Substitutions in a nanobody designed against ribonuclease VapC

The target was ribonuclease VapC from a Thermoleophilaceae bacterium, possibly a single domain of the full protein. The site was a patch of helices and neighboring loops that mixed nonpolar, acidic and basic side chains. All structures and outcomes here reflect how a predictive model saw the interface, and none was measured at the bench.

Target sequence: MISPDTSVLIAGFVPTHPFHSRAARRLAAVRRDGRLVAHTLAETYAVLTAPGGPYRAGPEAVVDYLEQFLGRPPAALSGSAYADHVRRLSRLALVGGAVYDALIALTATDAGATLVSLDRRAARSYRACGVEAELLN

Starting nanobody sequence: QVQLVESGGGLVRPGGSLRLSCAASGSIDSIFVEGWYRQAPGKQRELVARILFGDAIDYADSVKGRFTISRDNAKNAVYLQMNSLKPEDTAVYYCNAWTMGGGLQEYWGQGTQVTVSS

Backbone model:
Amino acid sequence: MISPDTSVLIAGFVPTHPFHSRAARRLAAVRRDGRLVAHTLAETYAVLTAPGGPYRAGPEAVVDYLEQFLGRPPAALSGSAYADHVRRLSRLALVGGAVYDALIALTATDAGATLVSLDRRAARSYRACGVEAELLN
Amino acid sequence: QVQLVESGGGLVRPGGSLRLSCAASGSIDSIFVEGWYRQAPGKQRELVARILFGDAIDYADSVKGRFTISRDNAKNAVYLQMNSLKPEDTAVYYCNAWTMGGGLQEYWGQGTQVTVSS
Repeated sequence: MISPDTSVLIAGFVPTHPFHSRAARRLAAVRRDGRLVAHTLAETYAVLTAPGGPYRAGPEAVVDYLEQFLGRPPAALSGSAYADHVRRLSRLALVGGAVYDALIALTATDAGATLVSLDRRAARSYRACGVEAELLN
Repeated sequence: QVQLVESGGGLVRPGGSLRLSCAASGSIDSIFVEGWYRQAPGKQRELVARILFGDAIDYADSVKGRFTISRDNAKNAVYLQMNSLKPEDTAVYYCNAWTMGGGLQEYWGQGTQVTVSS
């Protein structure tokens, strides 16, 4: 079971993206047997719709796009699991903005999903919390 | 949580060249878009060049073929090589970045002055 991060979802939405075709092929697999992390769902929507941002997509078009990948409910942490993972991050010395990538990775792992990514910077954060993502290159 | 510091501005004659640098520090792992904007006196700030997610590059029409944006991931720096400079390129140049993760955030440097004297 596969979970794409934000980098893959953006590339799949933007036809002119350098990695669009590669992302679209992997996202076809996500439609069949995949699951989004809830934070990734929100983050993708925010990045694509941001006023003044690089993409400025229509909100309804973004929702229609994301609905394709919601065959399973998005993976989310319970409040107690969220707290437990934050405590784990402190023991790993993961701080600042790296926390959010780490929580995405740990949520995908708890759901039994393999992360797929185009984002080498985020992959360093995933690895720091013990998660090896598939990089599409 | 990201700090951007520009350098390399100055005074140059028409036809000359300058290289601007933008050093990024802080929580830089979540940067997904970075680039350069400029603002001439009495005008609105405008895009010059931008590196989008996946290394797609976006240039303003007025600078295509003369300016080149690049990134050095080892130094966490973005560069703007400006060739064939014109008086119309005179402006304050700003480094810009967008981050994601804990929310979408936009960051700006303080700017560096570029003056092309006619």

Residues are numbered sequentially along each chain, not by an antibody scheme. At the start, the binder's CDR1 formed salt bridges with target Arg121 and Arg124. CDR2 reached target Ser7, Ile10, His17, Pro18 and Pro54, while CDR3 lay along target His39, Glu43 and Val47. Each trial altered the working design, the best found up to that point, and was compared with it.

Trial 1. G54D was computed to be strongly unfavorable. Binder Gly54, in CDR2, had only grazed target His17 and Phe19, and with aspartate there the complex could not be modelled with confidence. The position may have lacked room for a side chain, or needed a backbone shape that glycine adopts easily. Gly54 stayed.

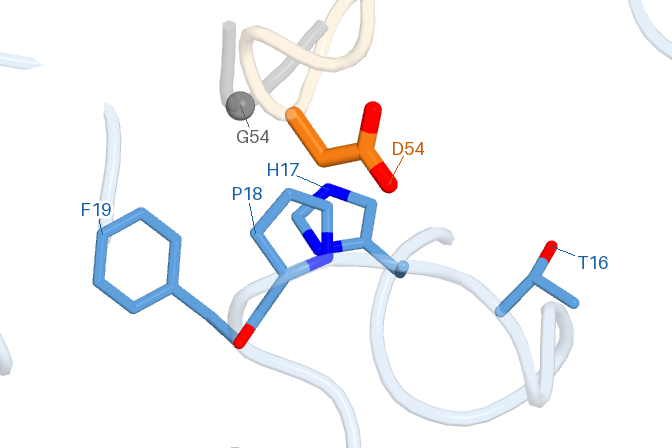
G54D laid onto the earlier design's pose near target His17, Pro18 and Phe19, with the old side chain gray, the new one orange and target residues blue. Each close-up shows one of several predicted models, with close polar atoms joined by dashes; the discussion ignores those that don't recur across predictions.

Trial 2. M100R scored above the working design and was carried forward. In CDR3, binder Met100 had rested against target Thr6, Glu43 and Val47. Arginine still lay against Glu43 and formed salt bridges with target Glu43, Asp101 and Asp119. Pairing a positive charge with this acidic cluster probably outweighed the lost nonpolar contacts, which included one between binder Leu104 and target Ala50.

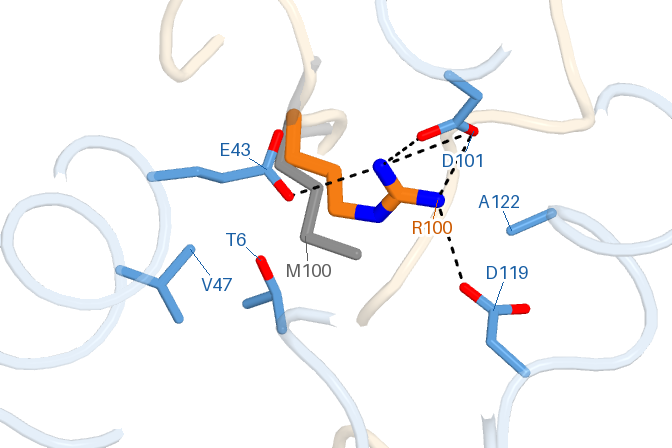
M100R with target Thr6, Glu43, Val47, Asp101 and Asp119.

Trial 3. G54P scored below the working design and was dropped. Proline settled against target Phe19 and Leu118, where glycine had made little contact, but neighboring binder Phe53 lost its backbone hydrogen bond to target Tyr55. The rigid ring may have shifted the loop, again suggesting a need for glycine's small size or backbone freedom.

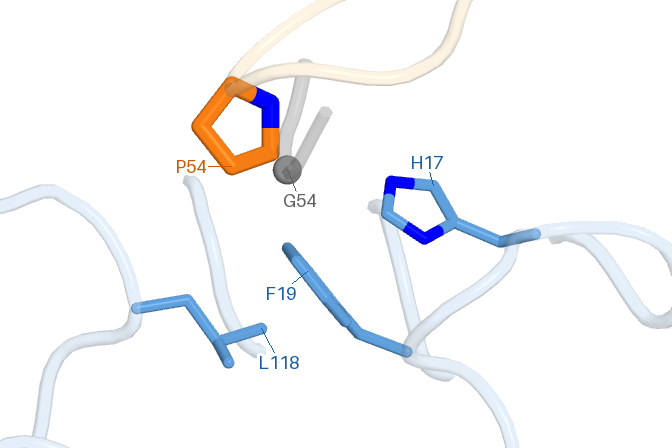
G54P with target His17, Phe19 and Leu118.

Trial 4. G54S+W98Y was computed to be highly unfavorable, yielded no reliable complex and was discarded. Binder Trp98, in CDR3, had covered target Gly52 and Gly53, whose exposed backbone suits a broad, flat ring. Tyrosine offered less surface, while serine added a side chain at a binder position already shown to be sensitive. Either could have been responsible.

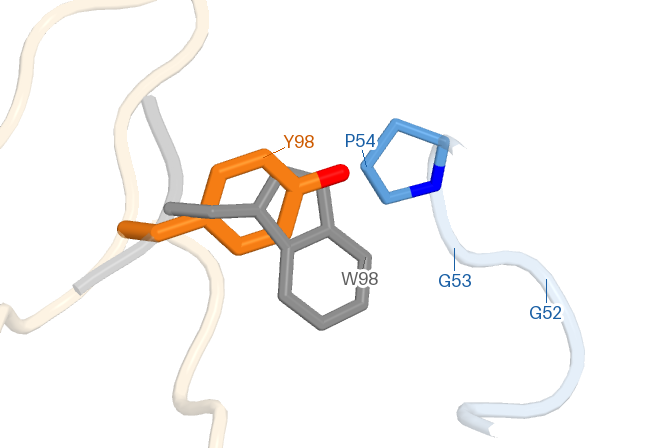
W98Y laid onto the earlier design's pose beside target Gly52, Gly53 and Pro54.

Trial 5. I28T+F32Y was computed to be favorable and entered the working design. Both positions lay in CDR1. Binder Thr28 remained as marginal to target Arg121 as isoleucine had been, and binder Tyr32 kept phenylalanine's contact with target Val47. Binder framework residue Asn73 newly met Arg121. Both substitutions added a hydroxyl group, but the contacts did not show which one mattered.

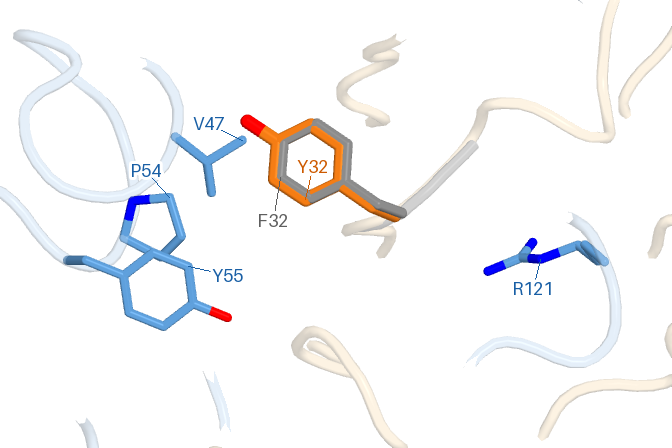
F32Y with target Val47, Pro54, Tyr55 and Arg121.

Trial 6. D29Y+I31W scored far below the working design and was not kept. Binder Asp29 had formed a salt bridge with target Arg124, and binder Ile31 had lain against target Arg121 with a backbone hydrogen bond to it. The variant had no dependable placement on the target. Losing the negative charge, crowding CDR1 with large rings, or both could explain this.

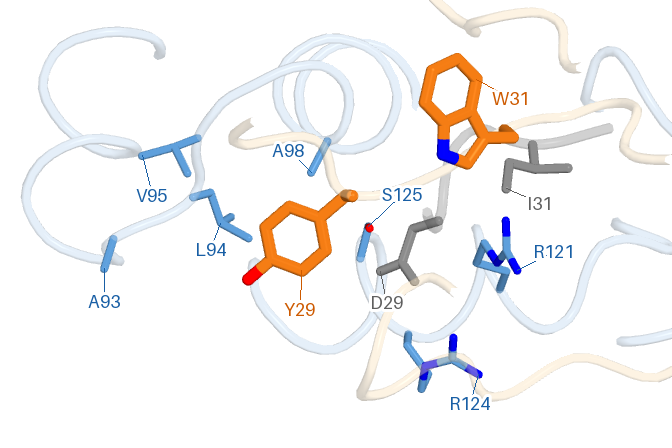
D29Y+I31W with target Leu94, Val95, Arg121, Arg124 and Ser125.

Trial 7. L52M+A56F, both in CDR2, was computed to be strongly unfavorable and was set aside. Binder Met52 kept leucine's contact with target Pro54 and reached Tyr55, while binder Phe56 added target His17 to alanine's contact with Pro18. Binder Asn73 lost its contact with target Arg121. The added contacts did not explain so large a decline, though the longer side chains may have displaced the binder.

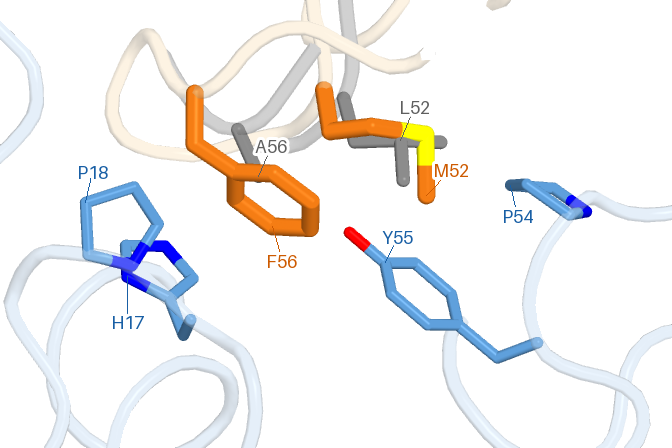
L52M+A56F with target His17, Pro18, Pro54 and Tyr55.

Trial 8. F53Y+L104V scored above the working design and replaced it. Like phenylalanine, binder Tyr53 sat against target Thr6, Ser7, Ile10 and Asp119, with backbone hydrogen bonds to His17 and Tyr55. It also gained a hydrogen bond to Asp119. In CDR3, binder Val104 kept leucine's contacts with target Ala46 and Val47 and added Ala50, a nonpolar patch that plausibly suited a compact side chain. Neither substitution was tested alone.

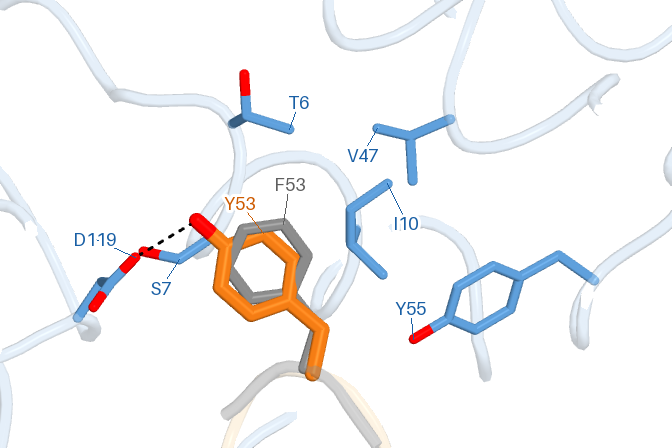
F53Y with target Thr6, Ser7, Ile10, Tyr55 and Asp119.

Trial 9. T28L was computed to be unfavorable, so threonine remained. Either side chain only brushed target Arg121. Elsewhere, binder Asp29 lost its close fit against Arg121, and binder Val104 lost target Ala50. The effect seemed indirect, perhaps because a larger hydrophobic residue at the edge of the interface altered how CDR1 sat.

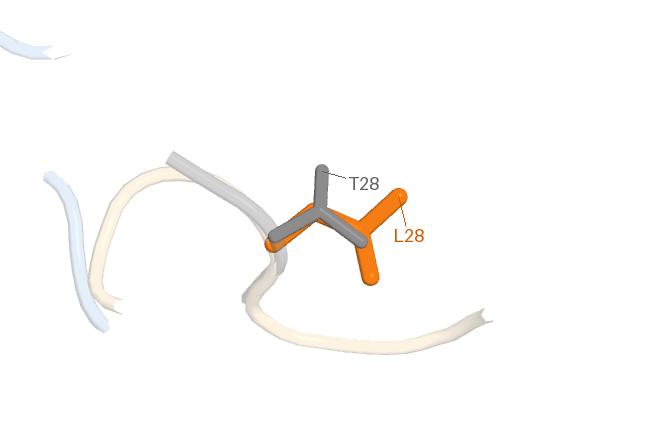
T28L, with no target residue close enough to be drawn.

Trial 10. G54D+R100L scored far below the working design, could not be positioned confidently and was dropped. Leucine had no charge to replace the salt bridges from binder Arg100 to target Glu43, Asp101 and Asp119. However, G54D alone had caused a similar decline in trial 1, so the cost of leucine could not be separated out.

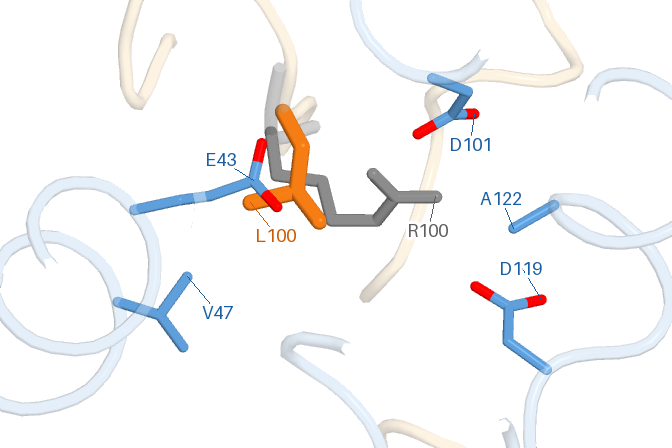
R100L with target Glu43, Val47, Asp101 and Asp119.

Trial 11. R50Y was computed to be unfavorable and was not adopted. Binder Arg50, in CDR2, had leaned on target Pro54, which tyrosine scarcely reached. Binder Asn73 also lost its contact with target Arg121. Arginine's long, flexible chain probably followed the proline surface better than a stiff ring could.

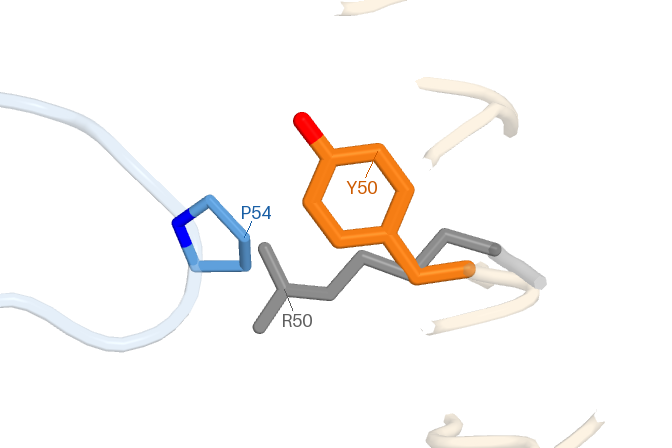
R50Y with target Pro54.

Trial 12. Y53I scored above the working design and was retained. Binder Ile53 kept the contacts with target Thr6, Ser7 and Ile10 and the backbone hydrogen bond to His17. It gave up all contact with target Asp119 and the backbone bond to Tyr55. The contacts alone did not explain the gain, but they suggested that this spot needed neither an aromatic ring nor tyrosine's hydrogen bond.

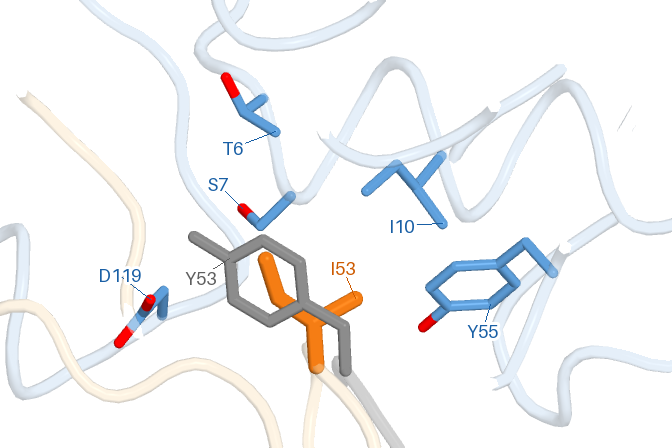
Y53I with target Thr6, Ser7, Ile10, Tyr55 and Asp119.

Trial 13. Y32F+E34A was computed to be markedly unfavorable and was discarded. Binder Phe32 still met target Val47, but alanine removed the salt bridge from binder Glu34 to target Arg121. Binder Asn73 traded its close fit against Arg121 for a hydrogen bond, and binder Val33 gained contact with target Pro54. Since earlier working designs had carried Phe32, the lost charge pair was the likelier cause, although it was not isolated.

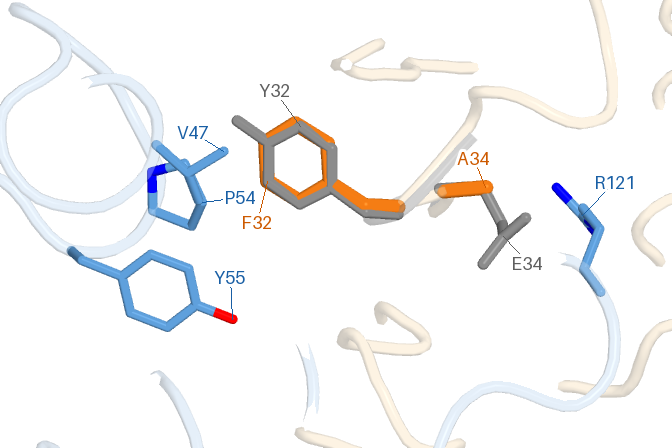
Y32F+E34A with target Val47, Pro54, Tyr55 and Arg121.

Trial 14. A56P+G101F scored far below the working design, which stayed unchanged. Binder Pro56 kept alanine's contact with target Pro18 and added His17. In CDR3, binder Gly101 had made backbone hydrogen bonds to target His39 and Glu43; phenylalanine lost these and lay against target Gly97, Ala98, Tyr100 and Asp101. Binder Asp29 also lost its fit against target Arg121, and binder Ile53 lost target Thr6. The ring may have pulled the CDR3 backbone from its partners, but proline could have contributed too.

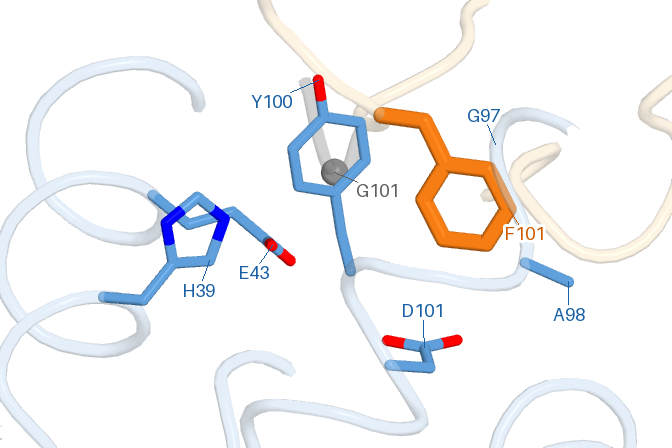
G101F with target His39, Glu43, Gly97, Ala98, Tyr100 and Asp101.

Trial 15. Y32L was computed to be unfavorable, and tyrosine was kept. Leucine preserved the contact with target Val47, and binder Val33 gained target Pro54. However, binder Arg50 and Leu52 both lost Pro54, and binder Ile53 lost target Thr6. An aromatic ring at binder position 32 may have helped hold CDR2 in place.

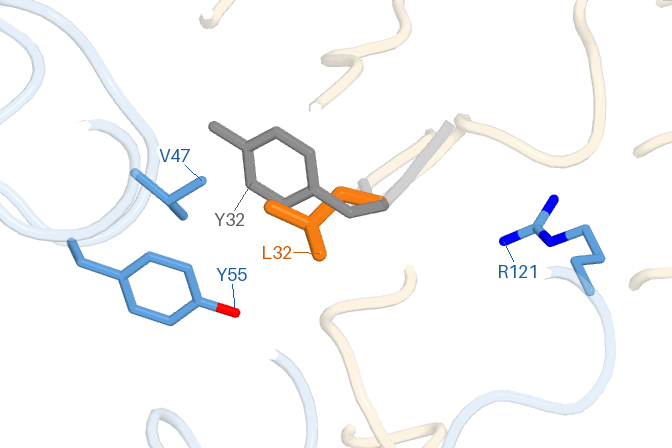
Y32L with target Val47, Tyr55 and Arg121.

The best design was the one from trial 12, which differed from the start by I28T+F32Y+F53I+M100R+L104V. It scored far above the starting nanobody, and its interface was predicted with confidence.

Final nanobody sequence: QVQLVESGGGLVRPGGSLRLSCAASGSTDSIYVEGWYRQAPGKQRELVARILIGDAIDYADSVKGRFTISRDNAKNAVYLQMNSLKPEDTAVYYCNAWTRGGGVQEYWGQGTQVTVSS

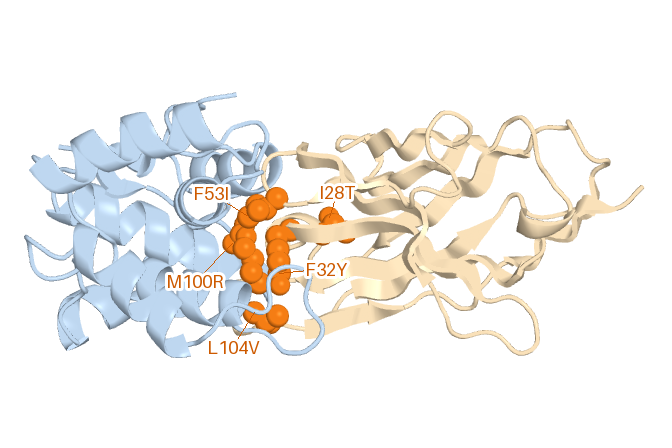
The whole final complex, with the target pale blue, the binder pale orange and side chains that differ from the start shown as orange spheres.

Overall, the predictions favored matching the target's charged patches. Binder position 100 was best served by arginine, paired in the final model with target Glu43 and Asp101. Acidic residues at binder positions 29 and 34 faced target Arg124 and Arg121, and variants lacking either fared much worse, though each carried a second substitution.

The rest of the modelled interface depended on fit. The predictions favored isoleucine at binder position 53 against target Thr6, Ser7 and Ile10, an aromatic residue at 32 against target Val47, and Arg50 against target Pro54. The best design also kept binder Leu52 on Pro54 and Trp98 over the target's glycines, with compact Val104 beside target Ala46, Val47 and Ala50.

The predictions favored keeping glycine at binder position 54 and, less certainly, at 101, where the backbone bonded to target His39 and Glu43. They argued against leucine at the peripheral binder position 28 and, from paired substitutions only, against extra bulk at 29, 31 and 56. Additional contacts did not by themselves make a design score higher.